Student: What is the target?

Tutor: It is a YjgF-like protein from Tremellomycetes, possibly a single domain of it.

Student: The target's sequence is MSDPNRYTKPVPGQTPPPFLSSAIVSNGMVYTSGALGIGPDGKMVEGPIEGRVSAIMDNLEAVLKAHGSGLEHIVKSLIFITDYKNFDAINKVYTARMPKPPPARSCIGAATLPMGTDIEIEVIARVPGAKL

The starting design, a 72-residue minibinder, is SLRARARELVRERVESLLASASRAQPGGVSPEAERAAREHLEANLDLYVRTFAEQSSDEAELEEIVRNLPIQ

Computed backbone of the complex, before any changes:
């Protein structure tokens, strides 16, 4: 059986690669892997980057909910982008989906991201009411 | 076999994601990113195949597992 202080749960509609989990829960906190802008059809969302950010937020929400959390419990985010020209477009969608006050955050430029996509986001969130 | 099928599906998944990412964004994906993705696949193909074939009881289940793989 899994360790009650270090575990992961299946996320409907997501298959993690063999070398990572969608998230790990430890000490009442959920640590997610980076999410990509992949829609329900399993394809990268086309068009302006806002759609990929929205898909990322939906994917993170699914991961968090599977682990007893939600977007409203996010305390830290890390954003990887390949082009800072997209910064304002990303922030518009990101800010609308994140709790208030906004999470602690870094946004970092990367040379490349998986499959050549232009944005990836990971988060850390609380499991509400978790006992340590 | 499920392993032979898994090998086909994982290769197709990488190409499908590269194609959709290329269509999704201005300028497509870089040759460097394409090369990196394909090199990653070939270096790890046996692991992907073994992992997903072991999780599946038939081709339909295997297809759903691989369809939901983001490769990240």
């Amino acid at each position: 059986m899994s360790d009650p202080n270090r575990y992961t749960k299946p996320v409907p509609g997501q298959t993690p690669p063999p070398f990572l989990s969608s998230a790990i829960v430890s000490n009442g906190m959920v640590y997610t892997s980076g999410a990509l802008g992949i829609g329900p059809d399993g394809k990268m969302v086309e068009g302006p980057i806002e759609g990929r950010v929205s898909a990322i937020m939906d994917n993170l929400e699914a991961v968090l909910k599977a682990h007893g959390s939600g977007l409203e419990h996010i305390v830290k985010s890390l954003i990887f982008i390949t082009d800072y020209k997209n910064f304002d477009a990303i922030n518009k969608v990101y800010t609308a989906r994140m709790p208030k006050p906004p999470p602690a955050r870094s946004c970092i430029g990367a040379a490349t991201l998986p499959m050549g996509t232009d944005i990836e986001i990971e988060v850390i969130a609380r499991v509400p009411g978790a006992k340590l | 076999s499920l392993r032979a099928r898994a090998r086909e599906l994982v290769r197709e998944r990488v190409e499908s994601l590269l194609a959709s990412a290329s269509r999704a964004q201005p300028g497509g994906v870089s040759p460097e990113a394409e090369r990196a993705a394909r090199e990653h696949l070939e270096a790890n193909l046996d692991l992907y195949v073994r992992t997903f074939a072991e999780q599946s009881s038939d081709e339909a289940e295997l297809e759903e597992i691989v369809r939901n793989l983001p490769i990240q």

Where do they meet?

Tutor: The target's site is mostly loops: the proline-rich stretch from G13 to L20, residues between S33 and G47, and a segment from T112 to D118, plus R52 on a helix. The binder faces it with three helices, a loop and its tail. Every structure and binding verdict here is a prediction from a modeled interface, not a measurement.

Student: Each mutant is compared with the template, the best design so far. What do R3E and V14F do in the binder's first helix?

Tutor: The pair is predicted to be advantageous and enters the template. Position 3 has no steady target contact either way. V14 only grazes the target's M115, whereas F14 packs against it. The binder's A21 also gains M115, Y48 gains P17, and Q72 gains L36. An aromatic ring suits methionine's flexible, greasy side chain, but neither swap is tested alone.

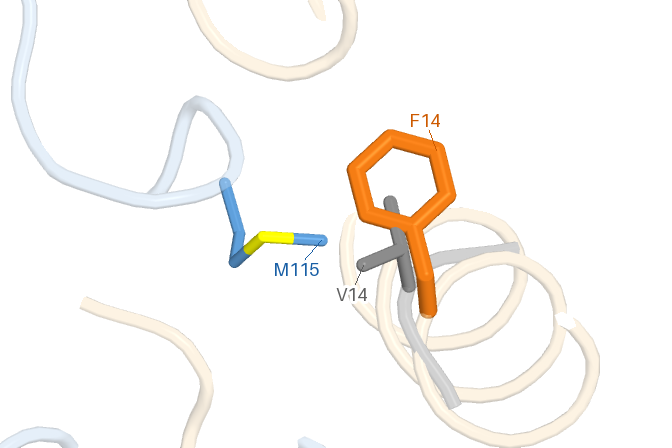
V14F beside the target's M115, with the old side chain gray, the new one orange and target residues blue. Dashes in these pictures mark polar contacts in a single prediction; the discussion ignores those that don't recur across predictions.

Student: What about Y48R in the second helix with P70I in the tail?

Tutor: This mutant scores far below the template, and no reliable bound arrangement emerges. Y48 had rested on the target's P17, P18 and F19, and P70 on P17. Replacing an aromatic ring with a charged group probably suits that nonpolar patch poorly, though P70I may contribute.

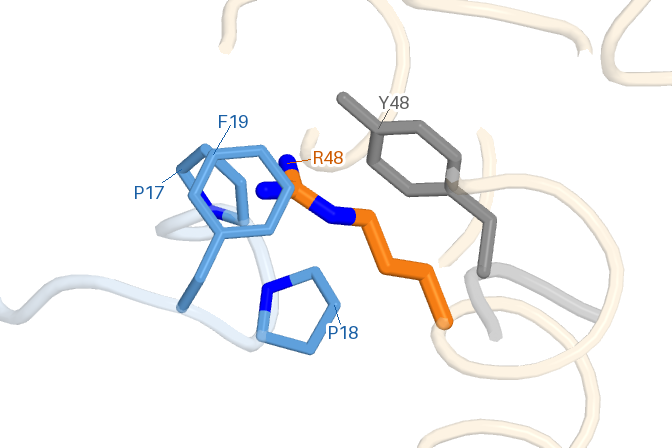
Y48R laid onto the earlier design's pose, with the target's P17, P18 and F19.

Student: And Q25N, in the loop after the first helix?

Tutor: It is predicted to diminish binding. Q25 hydrogen-bonds to the backbone of the target's G116 and D118 and packs against T117 and D118. Asparagine keeps only the G116 bond, and the binder's A24 loses its backbone bond to G47. The amide is the same, but one carbon less apparently leaves it short of reach.

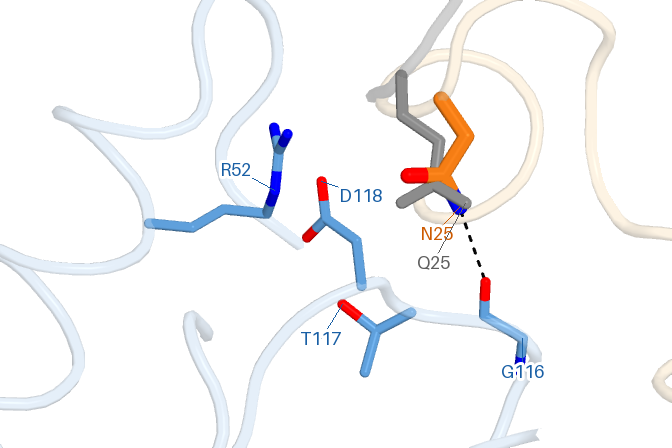
Q25N with the target's R52, G116, T117 and D118.

Student: How do L17I and A24Q fare in the first helix?

Tutor: They rank much lower. I17 retains leucine's contacts with the target's I38 and M115. A24 had nestled against M44 and E46, its backbone bonding to G47 and R52. Q24 trades that arrangement for bonds to R52, T117 and the G116 backbone, while the binder's Q25 loses T117 and D118. The larger residue may displace its neighbor, although the swaps aren't separated.

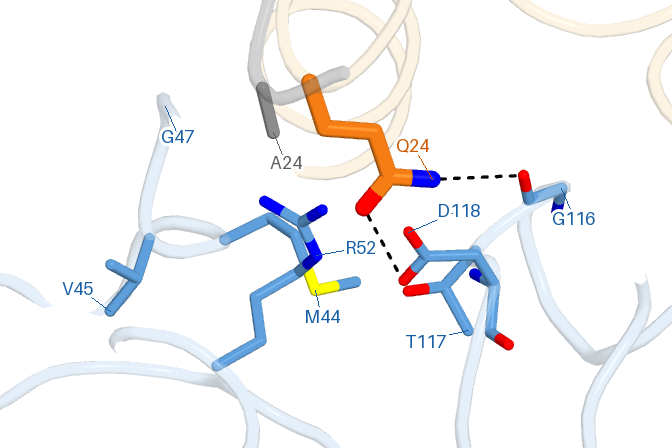
A24Q among the target's M44, G47, R52 and G116 to D118.

Student: What if the swap is L17K?

Tutor: That is predicted to be severely damaging, with no dependable placement on the target. Leucine lies against the target's I38 and M115, both hydrophobic. Burying a lysine there would likely strip water from its charge without supplying a partner.

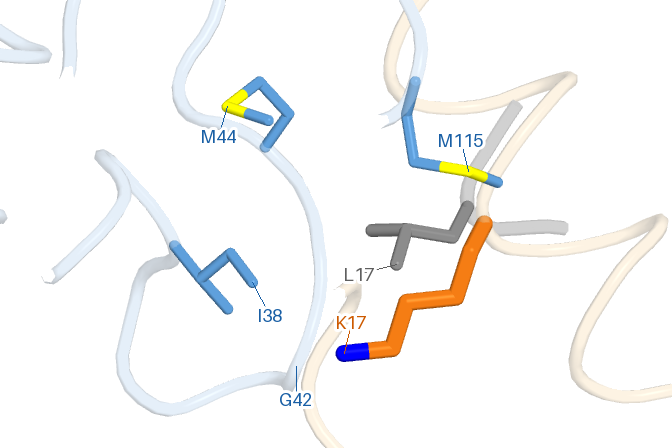
L17K with the target's I38, G42, M44 and M115.

Student: What does P70Q do in the tail?

Tutor: It scores above the template and is carried forward. Proline packed on the target's P17; glutamine lies against Q14 and forms a backbone-to-backbone hydrogen bond with T15. Proline lacks a backbone NH, so replacing it plausibly allows this pairing. The binder's Q72 also gains P17 and L20, although L17 and A21 lose M115, and N44 loses F19.

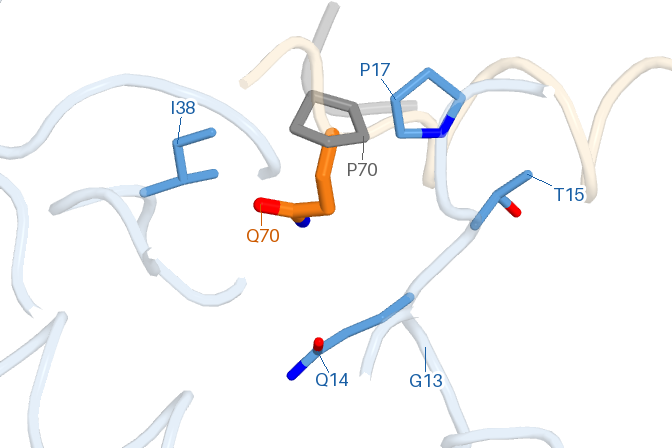
P70Q near the target's G13, Q14, T15, P17 and I38.

Student: Does E32R, in the second helix, change anything?

Tutor: It is predicted to be tolerated, ranking about level, so the template stays. Both side chains pack against the target's T112. Their charges are opposite, which suggests that charge matters little at this contact.

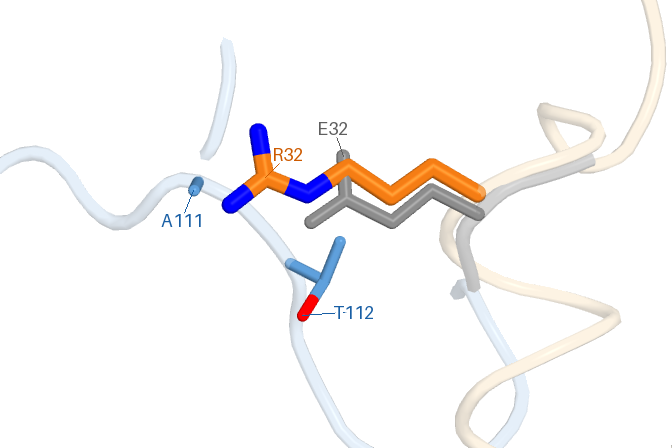
E32R beside the target's A111 and T112.

Student: And P26A, in the loop between the first two helices?

Tutor: The ranking hardly moves, and P26 stays. Neither residue touches the target steadily, though the binder's A21 loses M44. The loop seems not to depend on proline's stiffness.

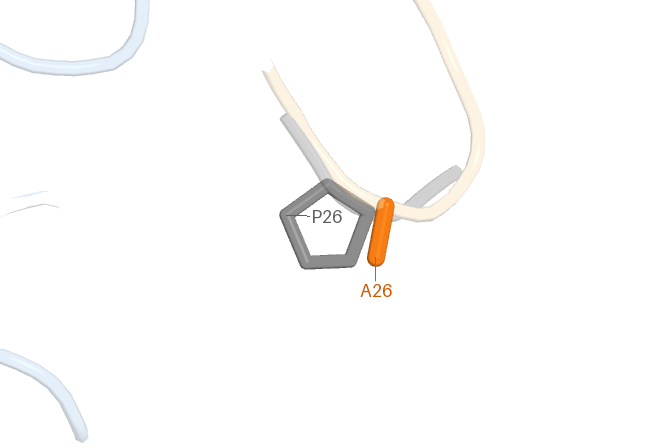
P26A, with no target residue close enough to be drawn.

Student: How about R23K in the first helix?

Tutor: It scores about the same and isn't adopted. Lysine preserves the salt bridge to the target's E46 and packs against it, while arginine's close approach to the like-charged K43 disappears. Either positive residue appears to serve.

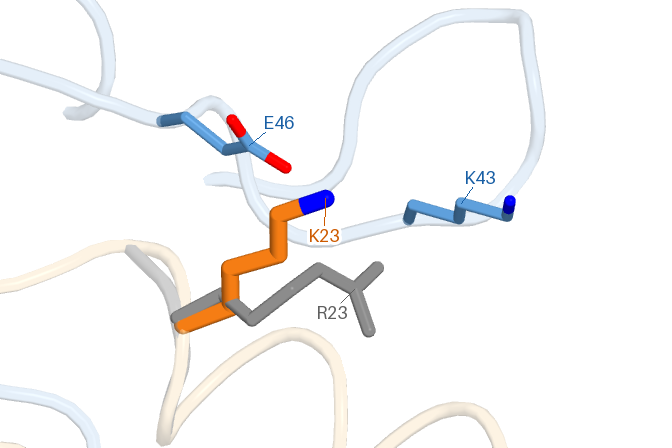
R23K with the target's K43 and E46.

Student: What happens with Q25H?

Tutor: It ranks lower than the template. Histidine packs against the target's R52, T117 and D118 and hydrogen-bonds to the latter two, but gives up the G116 backbone bond. The binder's L17 loses I38, A21 loses M44, and A24 loses its G47 bond, as it did with asparagine. Glutamine's length and flexibility may be what lets this whole stretch settle.

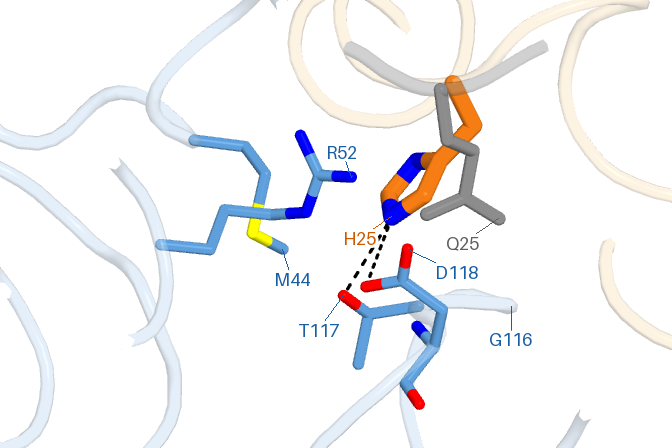
Q25H with the target's M44, R52, G116, T117 and D118.

Student: What does H40F do in the second helix?

Tutor: It is predicted to be damaging. Phenylalanine packs on the target's F19 just as histidine does. The binder's L17 and A21 regain M115, while Q72 loses L36. Pairing aromatic rings sounds reasonable, and these contacts don't clearly explain the drop.

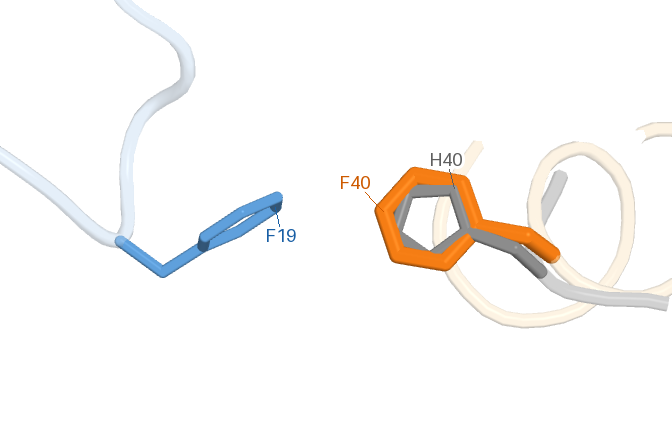
H40F beside the target's F19.

Student: Suppose A21L in the first helix comes with L69E in the tail?

Tutor: Predicted binding is greatly diminished. A21 touched the target's M44; leucine adds M115 and T117. Yet along that helix, R13 stops packing on G42, L17 on I38, and S20 on M44, while the tail's I71 picks up L36 and I38. E69, like L69, only brushes the target. The bulk at 21 may wedge the helix away, or the charge at 69 may unsettle the tail.

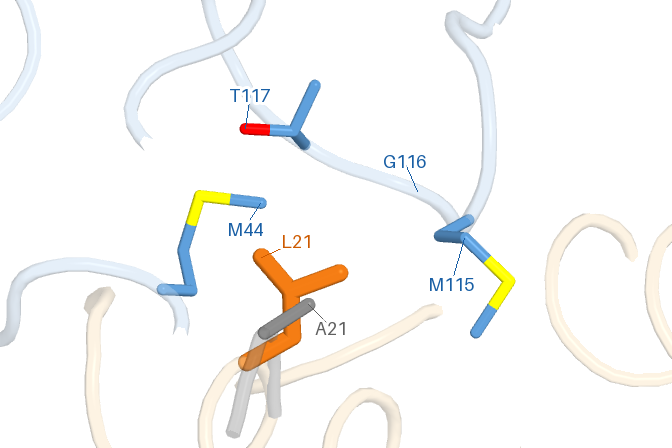
A21L with the target's M44, M115, G116 and T117.

Student: And A24H alone?

Tutor: It falls far below the template in score. Histidine packs against the target's M44, E46 and R52, but the backbone bonds to G47 and R52 vanish. The binder's Q25 also loses T117 and its D118 backbone bond. With the similar pattern from A24Q, this suggests that position 24 needs to be small so the main chain can come close.

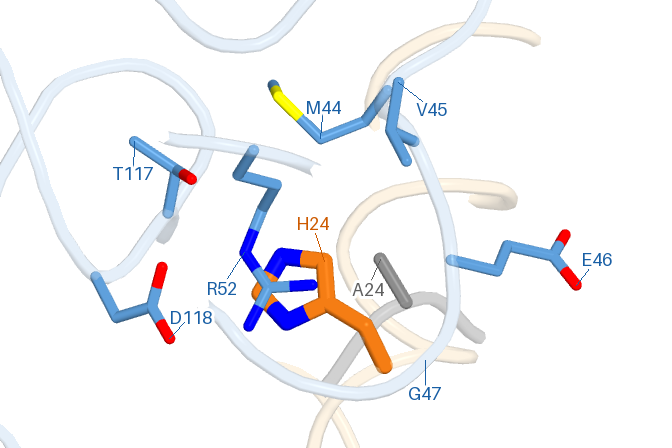
A24H among the target's M44 to G47, R52, T117 and D118.

Student: What about R13K in the first helix with L69V?

Tutor: The combination ranks lower. K13 keeps the hydrogen bond to the target's G42 backbone but loses arginine's packing there. V69 gains packing on T15, while the binder's Q72 loses L36. Arginine's broad tip may cover the glycine better, but either swap could be responsible.

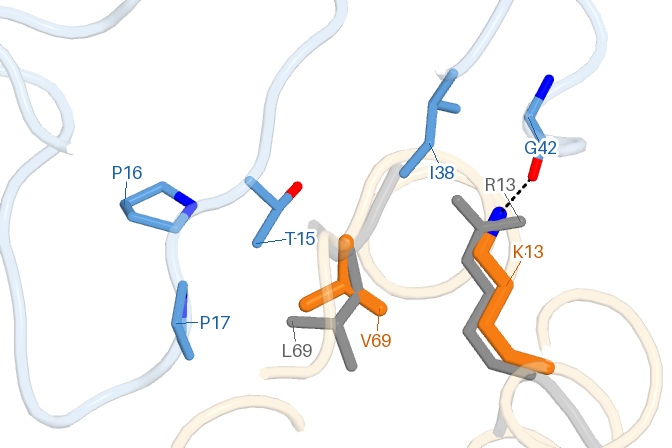
R13K and L69V with the target's T15, P16, P17, I38 and G42.

Student: How does Q70R compare?

Tutor: It is predicted to be neutral, so Q70 stays. Arginine keeps the contact with the target's Q14 and the T15 backbone bond, adding packing on I38 and a bond to the G13 backbone. Since those extras bring no clear gain, the shared main-chain pairing probably matters more.

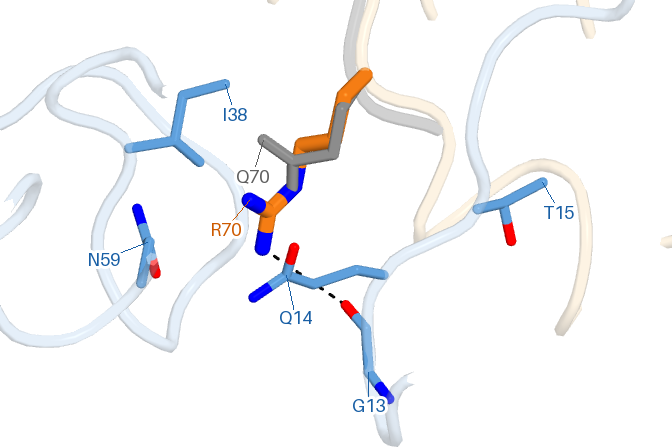
Q70R with the target's G13, Q14, T15, I38 and N59.

Student: And H40R?

Tutor: It scores level with the template, which is unchanged. Arginine gives up the target's F19 and finds no steady partner. The binder's N44 regains F19, perhaps compensating, and L17 regains M115. Q72 loses L36 here too, so that loss alone can't account for the H40F result.

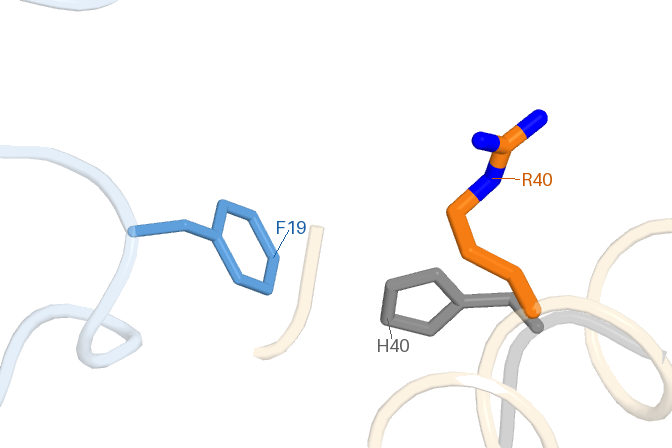
H40R near the target's F19.

Student: What comes of E32H with Q72E, at the binder's C-terminus?

Tutor: Together they are predicted to diminish binding. H32 scarcely reaches the target's T112. Q72 had packed against P17, L20 and L36 and bonded to the G34 backbone; E72 keeps only L20 and sits near the target's E120. Glutamate lacks the amide's hydrogen-bond donor and brings like charges together, a plausible cause, though E32H may share in it.

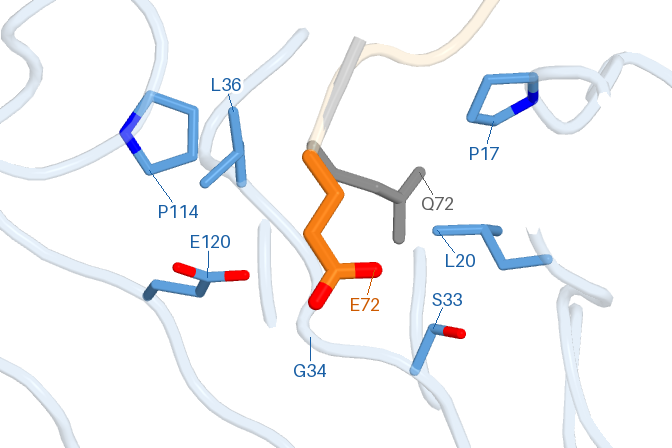
Q72E with the target's P17, L20, G34, L36 and E120.

Student: What does I71F do in the tail?

Tutor: It is predicted to boost binding and joins the template. Both residues pack on the target's M115, but the flat ring may fit methionine more closely. The binder's L17 regains M115, while S20 stops packing on M44 and A37 on M115. The gain may therefore reflect fit more than additional partners.

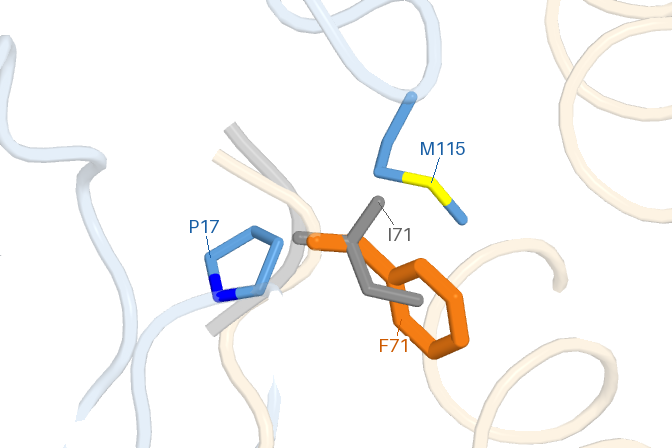
I71F with the target's P17 and M115.

Student: How about L47F in the second helix with L69T?

Tutor: That mutant scores below the template. F47 adds the target's F19 to leucine's P18 contact, and T69 exchanges packing on T15 for a bond to its backbone. Meanwhile the binder's Q70 loses its own T15 bond, and Q72 leaves L20 and L36 for P114. The rearranged tail may outweigh the added packing, though neither swap is isolated.

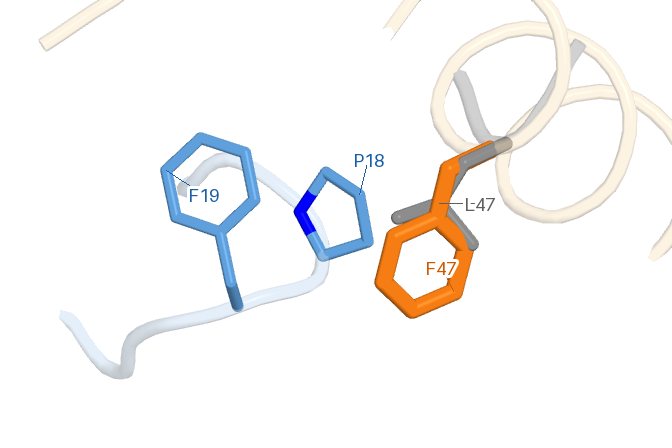
L47F beside the target's P18 and F19.

Student: Which design comes out best overall?

Tutor: The one carrying R3E, V14F, P70Q and I71F. It ranks far higher than the start, with a confidently predicted interface. Its sequence is SLEARARELVRERFESLLASASRAQPGGVSPEAERAAREHLEANLDLYVRTFAEQSSDEAELEEIVRNLQFQ

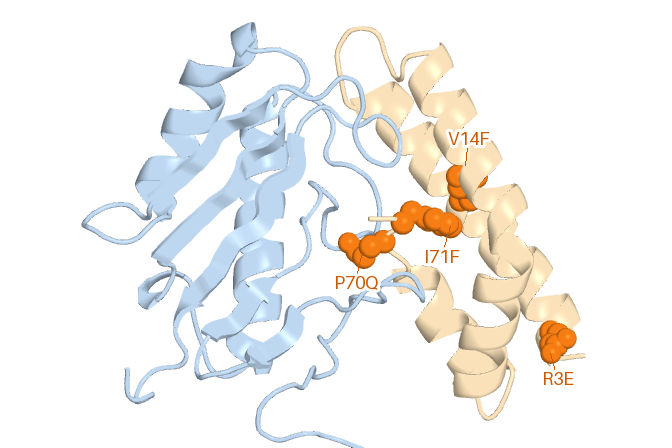
The final complex, with the target pale blue, the binder pale orange and side chains that differ from the start as orange spheres.

Student: So what does this target want from a binder?

Tutor: The predictions favor hydrophobic cover around the target's M115, supplied by the binder's F14, L17, L18 and F71, with L17 also meeting I38. The target's P17 to F19 patch is met by L47 and the aromatic Y48.

The target's exposed loop backbone favors well-placed hydrogen bonds. That means a small alanine at binder position 24 for G47 and R52, glutamine at 25 for G116 and D118, and a residue such as glutamine or arginine at 70 whose main chain pairs with T15. The best design also keeps R13 at the target's G42 and a neutral Q72 at G34. Either arginine or lysine at binder position 23 pairs with E46, and positions 26 and 32 allow some freedom.

The predictions disfavor lysine at binder position 17, bulk at 24, asparagine or histidine at 25, and phenylalanine at 40. Arginine at 48, leucine at 21 and glutamate at 72 are suspect, though seen only in paired swaps. Throughout, a new side-chain contact seems a poor trade when it costs an established backbone bond.